Side-chain changes in a minibinder against SsrA-binding protein

The target was SsrA-binding protein from the Patescibacteria group: MLLATNKKAFHDYKILEKFEAGFVLTGPEVKSAKQGKIDFRGSYVIVPPNTNPQLVNCYIAPYPPALMAQKNYNPLRPRILLLNKKEINSLMGKSKNAGLTILPISIYTKHKLVKIEIALAQGKKKRDKREELKKRETERHIRRSLRQKY

The starting minibinder was: SDDFAQSLLFALYTYLEGFGVKPLDVGDTLVAFMPEMEPLYDEIEARKEEAGGDEAEKAELDAEYRRRGMQIKNRLIDEALAAHRAR

All structures and outcomes described here came from computation rather than measurement.

The first mutant, Asn74Asp, greatly improved predicted affinity for the target. Position 74 lay in the binder's third helix, where neither asparagine nor aspartate made a lasting contact with the target. The change added a negative charge with almost no difference in size, but the contacts did not explain the gain. This mutant became the running best.

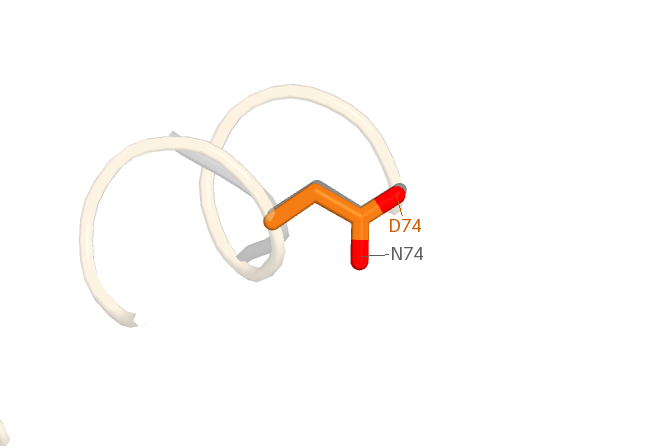
Asn74Asp, with the old side chain gray and the new one orange; target residues, blue in the close-ups, were too distant to be drawn here. Dashes in these pictures mark polar contacts in a single prediction; the text follows the consensus of the predictions, so the two can differ.

Met34Trp was evaluated next, and the computed verdict was strongly detrimental. Met34, in the binder's second helix, rested against the target's Gly22, Leu82 and Leu113. Tryptophan kept those partners and also reached the target's Lys115. Its broad, rigid ring probably fitted this patch less comfortably than flexible methionine, despite the extra contact. Met34 stayed.

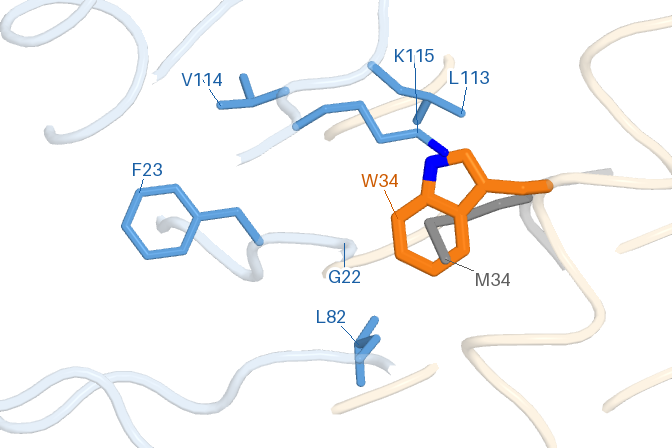
Met34Trp beside target residues Gly22, Leu82, Leu113 and Lys115.

Tyr41Trp was predicted to leave the binder about as potent as the running best. In the second helix, both rings lay against the target's His111 and Lys112, suggesting that either aromatic face could serve this loop and that the larger one added little. Tyrosine was retained.

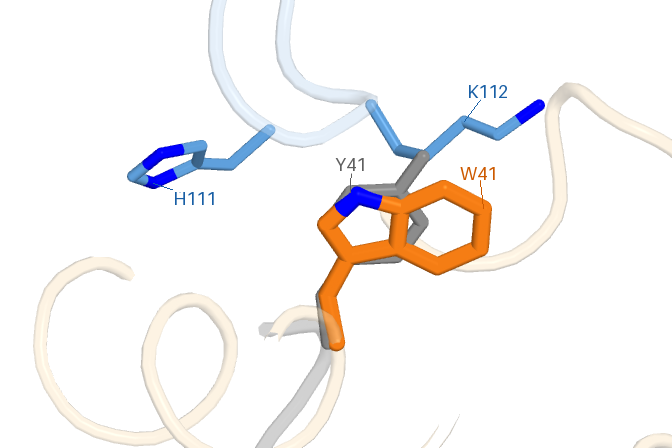
Tyr41Trp with the target's His111 and Lys112.

The next change was Gln6Val, and the outcome for predicted binding was a steep decline. From the binder's first helix, Gln6 hydrogen-bonded to the target backbone at Phe23 and Val114 while nestling against Val30 and Val114. Valine's short hydrocarbon side chain cannot make such bonds, a likely reason for the loss, although the mutant could not be placed reliably on the target. The change was dropped.

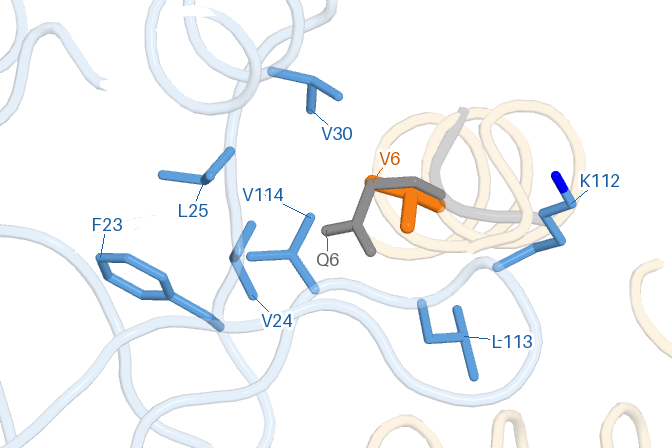
Gln6Val, overlaid on the earlier design's pose, with target residues Phe23, Val30 and Val114.

Calculations indicated that Asp3Ala strongly disfavored complex formation. Asp3, at the start of the binder's first helix, formed salt bridges with the target's Lys31 and Lys34, whereas alanine had no persistent partner. Removing the negative charge opposite these lysines probably cost the helix an anchor, and Asp3 remained in the running best.

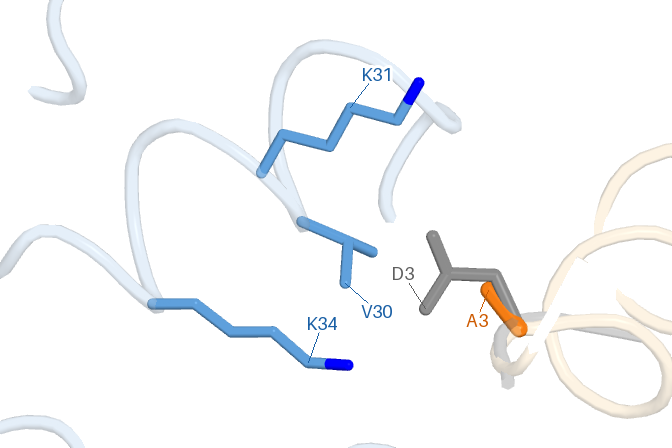
Asp3Ala near the target's Val30, Lys31 and Lys34.

With Leu24Arg present, the binder's hold was expected to loosen sharply. Leu24, in the second helix, leaned on the target's loop residues Asn50 and Thr51. Arginine preserved both contacts and even added a hydrogen bond to the Thr51 backbone, so the contacts alone did not account for the loss. A positive charge may have been unwelcome near the target's Lys85. Leucine was kept.

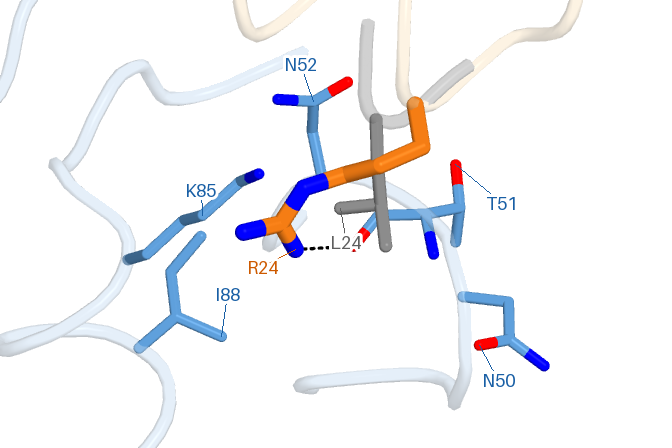
Leu24Arg with target residues Asn50, Thr51, Asn52 and Lys85.

Gln6Trp greatly weakened predicted affinity, and the model gave no dependable arrangement of the complex. Glutamine's slim amide can both donate and accept hydrogen bonds, which suited the target backbone at Phe23 and Val114. A bulky indole presumably could not reproduce that pairing, and the change was set aside.

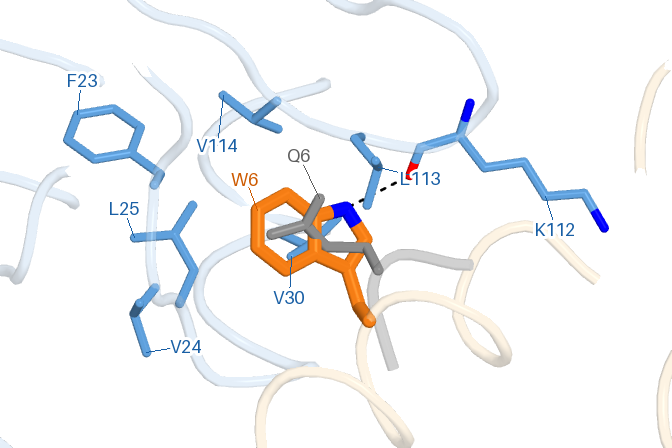
Gln6Trp among the target's Phe23, Val30, Leu113 and Val114.

For Asp28Gln, the computed verdict was beneficial. Asp28, in the binder's second helix, had touched the target's Lys85 and formed a salt bridge with it. Glutamine gave up the charge pair but hydrogen-bonded to the target backbone at Leu83 and Lys85, and lay against Asn84 and Lys85. Its longer reach and ability to donate a hydrogen bond apparently outweighed the lost bridge. Asp28Gln joined Asn74Asp in the running best.

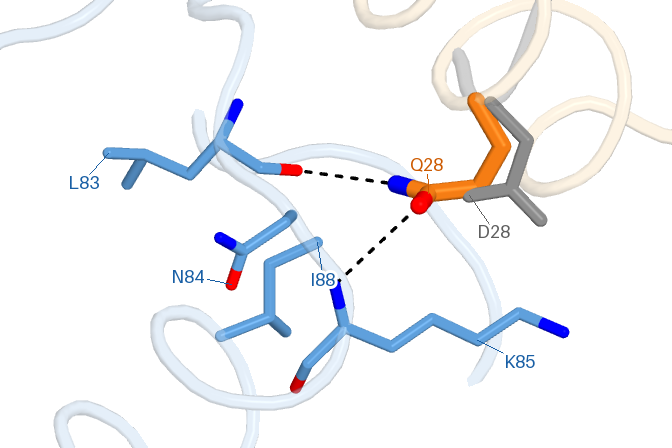
Asp28Gln alongside target residues Leu83, Asn84, Lys85 and Ile88.

Phe19Gln left the binder's modelled potency roughly level with the running best. Neither side chain at this first-helix position engaged the target consistently, which may be why exchanging an aromatic ring for a polar amide mattered so little. The change was not carried forward.

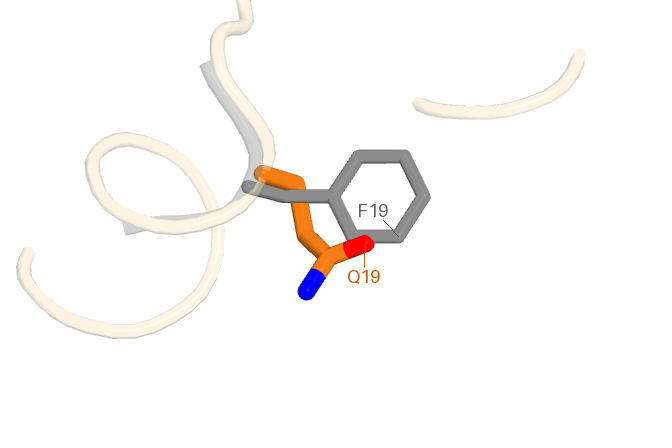
Phe19Gln, with no target residue near enough to show.

Another change in the first helix, Phe10Asp, made little difference to predicted binding. Phenylalanine had covered the target's Val24, Leu25 and Thr26, while aspartate only grazed those residues and Gly27. Losing so much packing without a clear penalty suggested that the ring contributed less than its place in the interface implied. The running best kept Phe10.

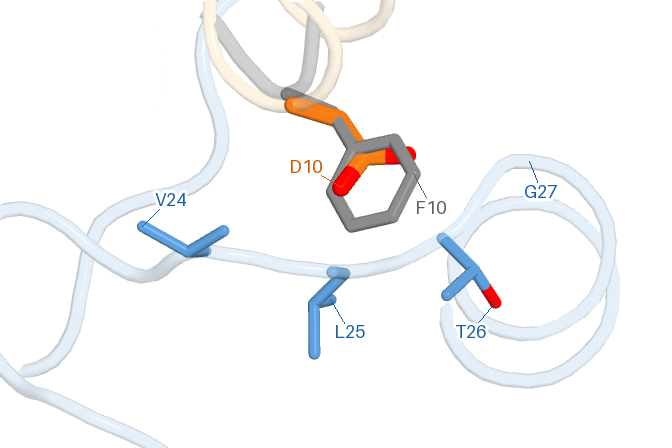
Phe10Asp next to the target's Val24, Leu25, Thr26 and Gly27.

According to the calculations, Pro23His was essentially neutral toward complex formation. Both residues, early in the binder's second helix, touched the target's Thr51 and used their own backbone to hydrogen-bond to its Asn52. A bond made by the main chain can survive a side-chain swap, which likely explained the tolerance. Proline stayed.

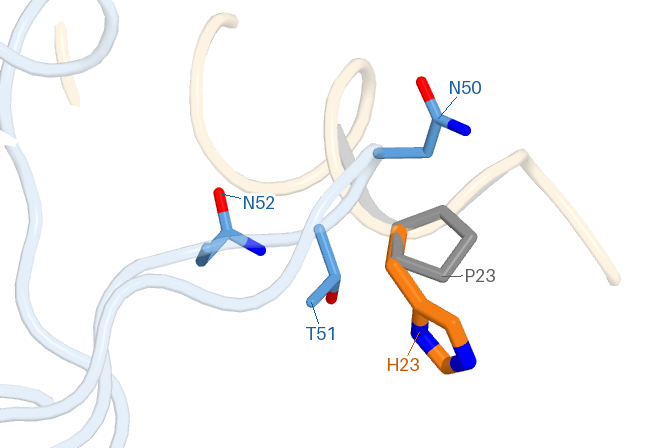
Pro23His with target residues Asn50, Thr51 and Asn52.

Once Asp3Pro was introduced, the predicted grip on the target became far looser, and the binder's placement was uncertain. Aspartate had touched the target's Val30 as well as pairing with Lys31 and Lys34. Proline may have altered the local backbone, but alanine had also fared badly, making the missing charge the simplest shared explanation. The change was discarded.

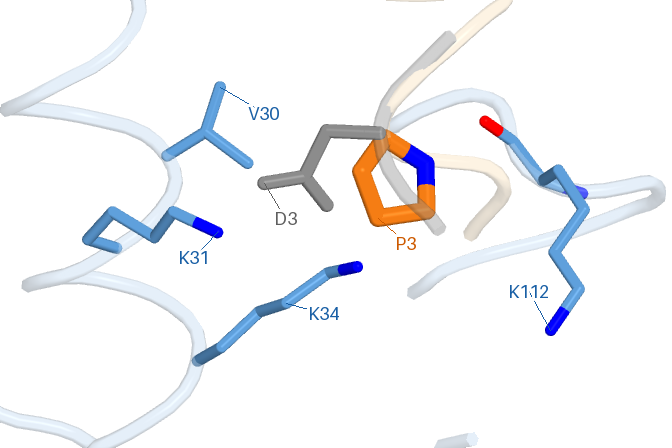
Asp3Pro, superimposed on the earlier design's pose, with the target's Val30, Lys31 and Lys34.

Leu30Ala improved predicted affinity for the target. This second-helix position touched the target's Leu82 both before and after, and the new contacts appeared elsewhere: the binder's Tyr13 gained a hydrogen bond to the target's Asn52 and settled against Leu82. Trimming the leucine plausibly made room for the tyrosine to sit better. Leu30Ala was carried forward with Asp28Gln and Asn74Asp.

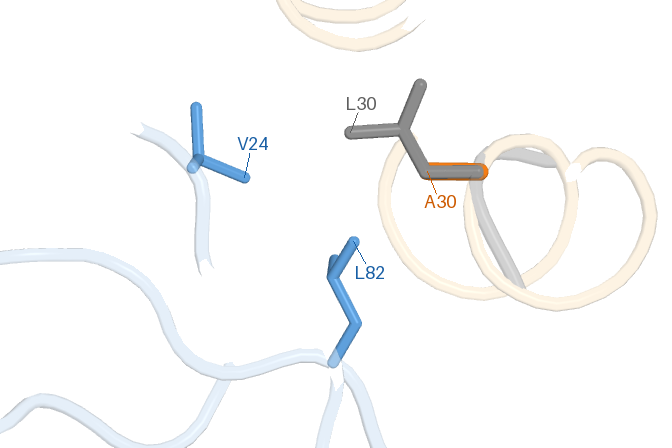
Leu30Ala beside target residues Val24 and Leu82.

The Met34Arg mutant was judged detrimental to predicted binding. Arginine formed a salt bridge with the target's Glu20 and still lay against Leu113 and Lys115, but it lost methionine's contacts with Gly22 and Leu82. It also brought a positive charge close to the target's Lys110 and Lys115. Repulsion and poorer packing probably outweighed the new bridge. Together with the tryptophan result, this pointed to a site suited to a moderately sized nonpolar side chain, and methionine was retained.

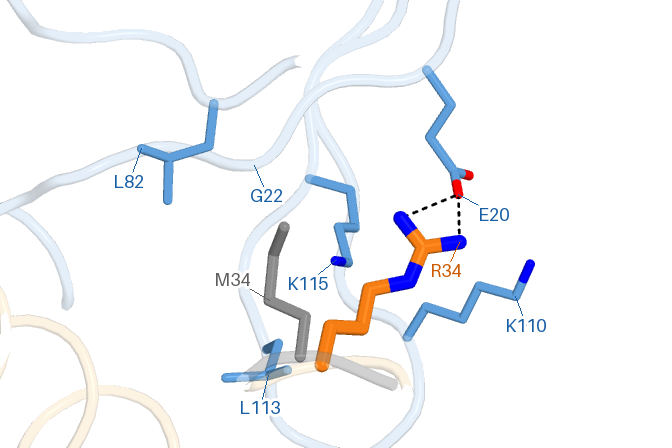
Met34Arg among the target's Glu20, Gly22, Leu82, Lys110, Leu113 and Lys115.

Gln6Tyr was predicted to render the binder far less potent than the running best. Tyrosine touched the target's Val30, Leu113 and Val114 and kept a hydrogen bond to the Val114 backbone, but the bond to Phe23 disappeared. Along the binder's first helix, Asp3, Ala5 and Phe10 also lost their packing against the target's Val30, Leu113 and Leu25, respectively. The ring seemed to nudge the helix out of place while only partly replacing the amide. Gln6 stayed.

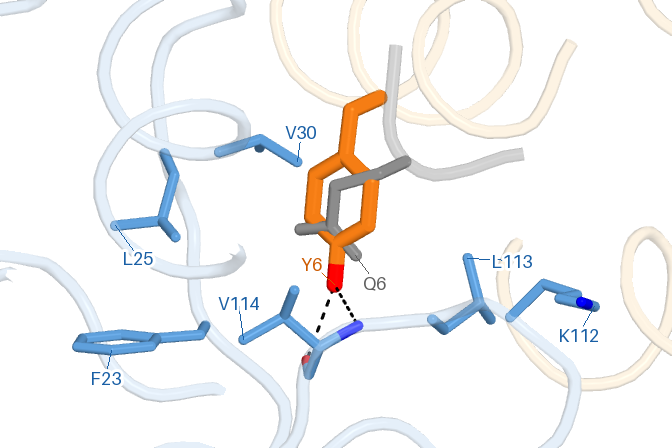
Gln6Tyr with target residues Phe23, Leu25, Val30, Leu113 and Val114.

The change Asp42Gly came next, and computed binding was about the same. Asp42, in the binder's second helix, had hydrogen-bonded to the target's His111, while glycine made no stable contact. That bond appeared dispensable, perhaps because water could satisfy the histidine about as well. The change was not adopted.

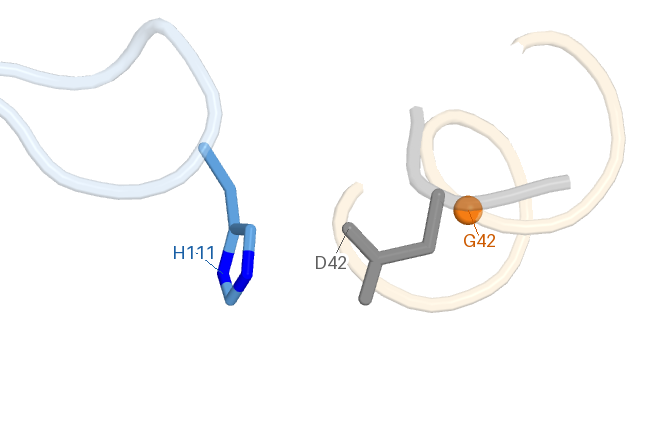
Asp42Gly near the target's His111.

Calculations showed Ala46Glu to be broadly neutral toward complex formation. At this position, farther along the second helix, neither residue held a contact with the target, so the added negative charge apparently had no partner there. Alanine remained.

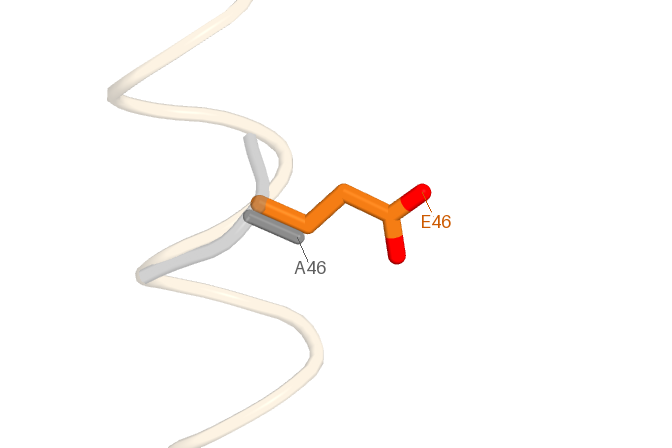
Ala46Glu, with no target residue within drawing range.

With Phe10Leu in place, the binder's hold was expected to stay much as it was. Leucine kept contact with the target's Leu25 and Thr26 but no longer reached Val24. As with aspartate at this position, the result suggested that an aromatic ring was optional. The running best was unchanged.

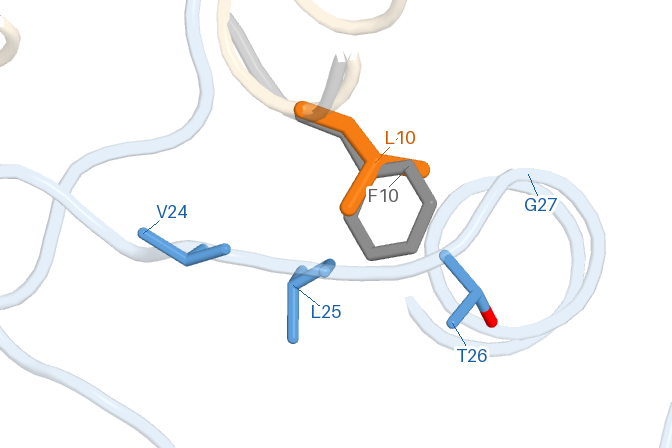
Phe10Leu alongside target residues Val24, Leu25, Thr26 and Gly27.

The best design overall was Asp28Gln + Leu30Ala + Asn74Asp, which ranked far above the start and had a confidently predicted interface. Its sequence was: SDDFAQSLLFALYTYLEGFGVKPLDVGQTAVAFMPEMEPLYDEIEARKEEAGGDEAEKAELDAEYRRRGMQIKDRLIDEALAAHRAR

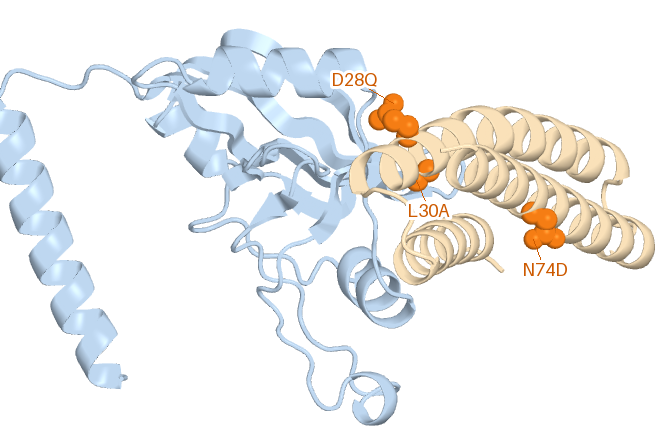
The whole final complex, with the target pale blue, the binder pale orange and the side chains that differ from the start as orange spheres.

Against this target, the predictions favored a first helix anchored by polar contacts: an acidic residue at binder position 3 facing the target's Lys31 and Lys34, and glutamine at position 6 bonding to the target backbone at Phe23 and Val114. On the second helix they favored leucine at 24 against the target's Asn50 and Thr51, glutamine at 28 reaching its backbone at Leu83 and Lys85, and flexible, nonpolar methionine at 34 over its Gly22, Leu82 and Leu113. A small residue at 30 was preferred, apparently to make room for the binder's Tyr13, and aspartate at 74 helped greatly for reasons the contacts did not reveal.

Binder positions 10, 19, 23, 41, 42 and 46 tolerated the changes tried. The predictions argued against removing the charge at 3, replacing the amide at 6, putting a bulky ring at 34, or placing arginine at 24 or 34, near the target's lysines, even when it offered a new hydrogen bond or salt bridge.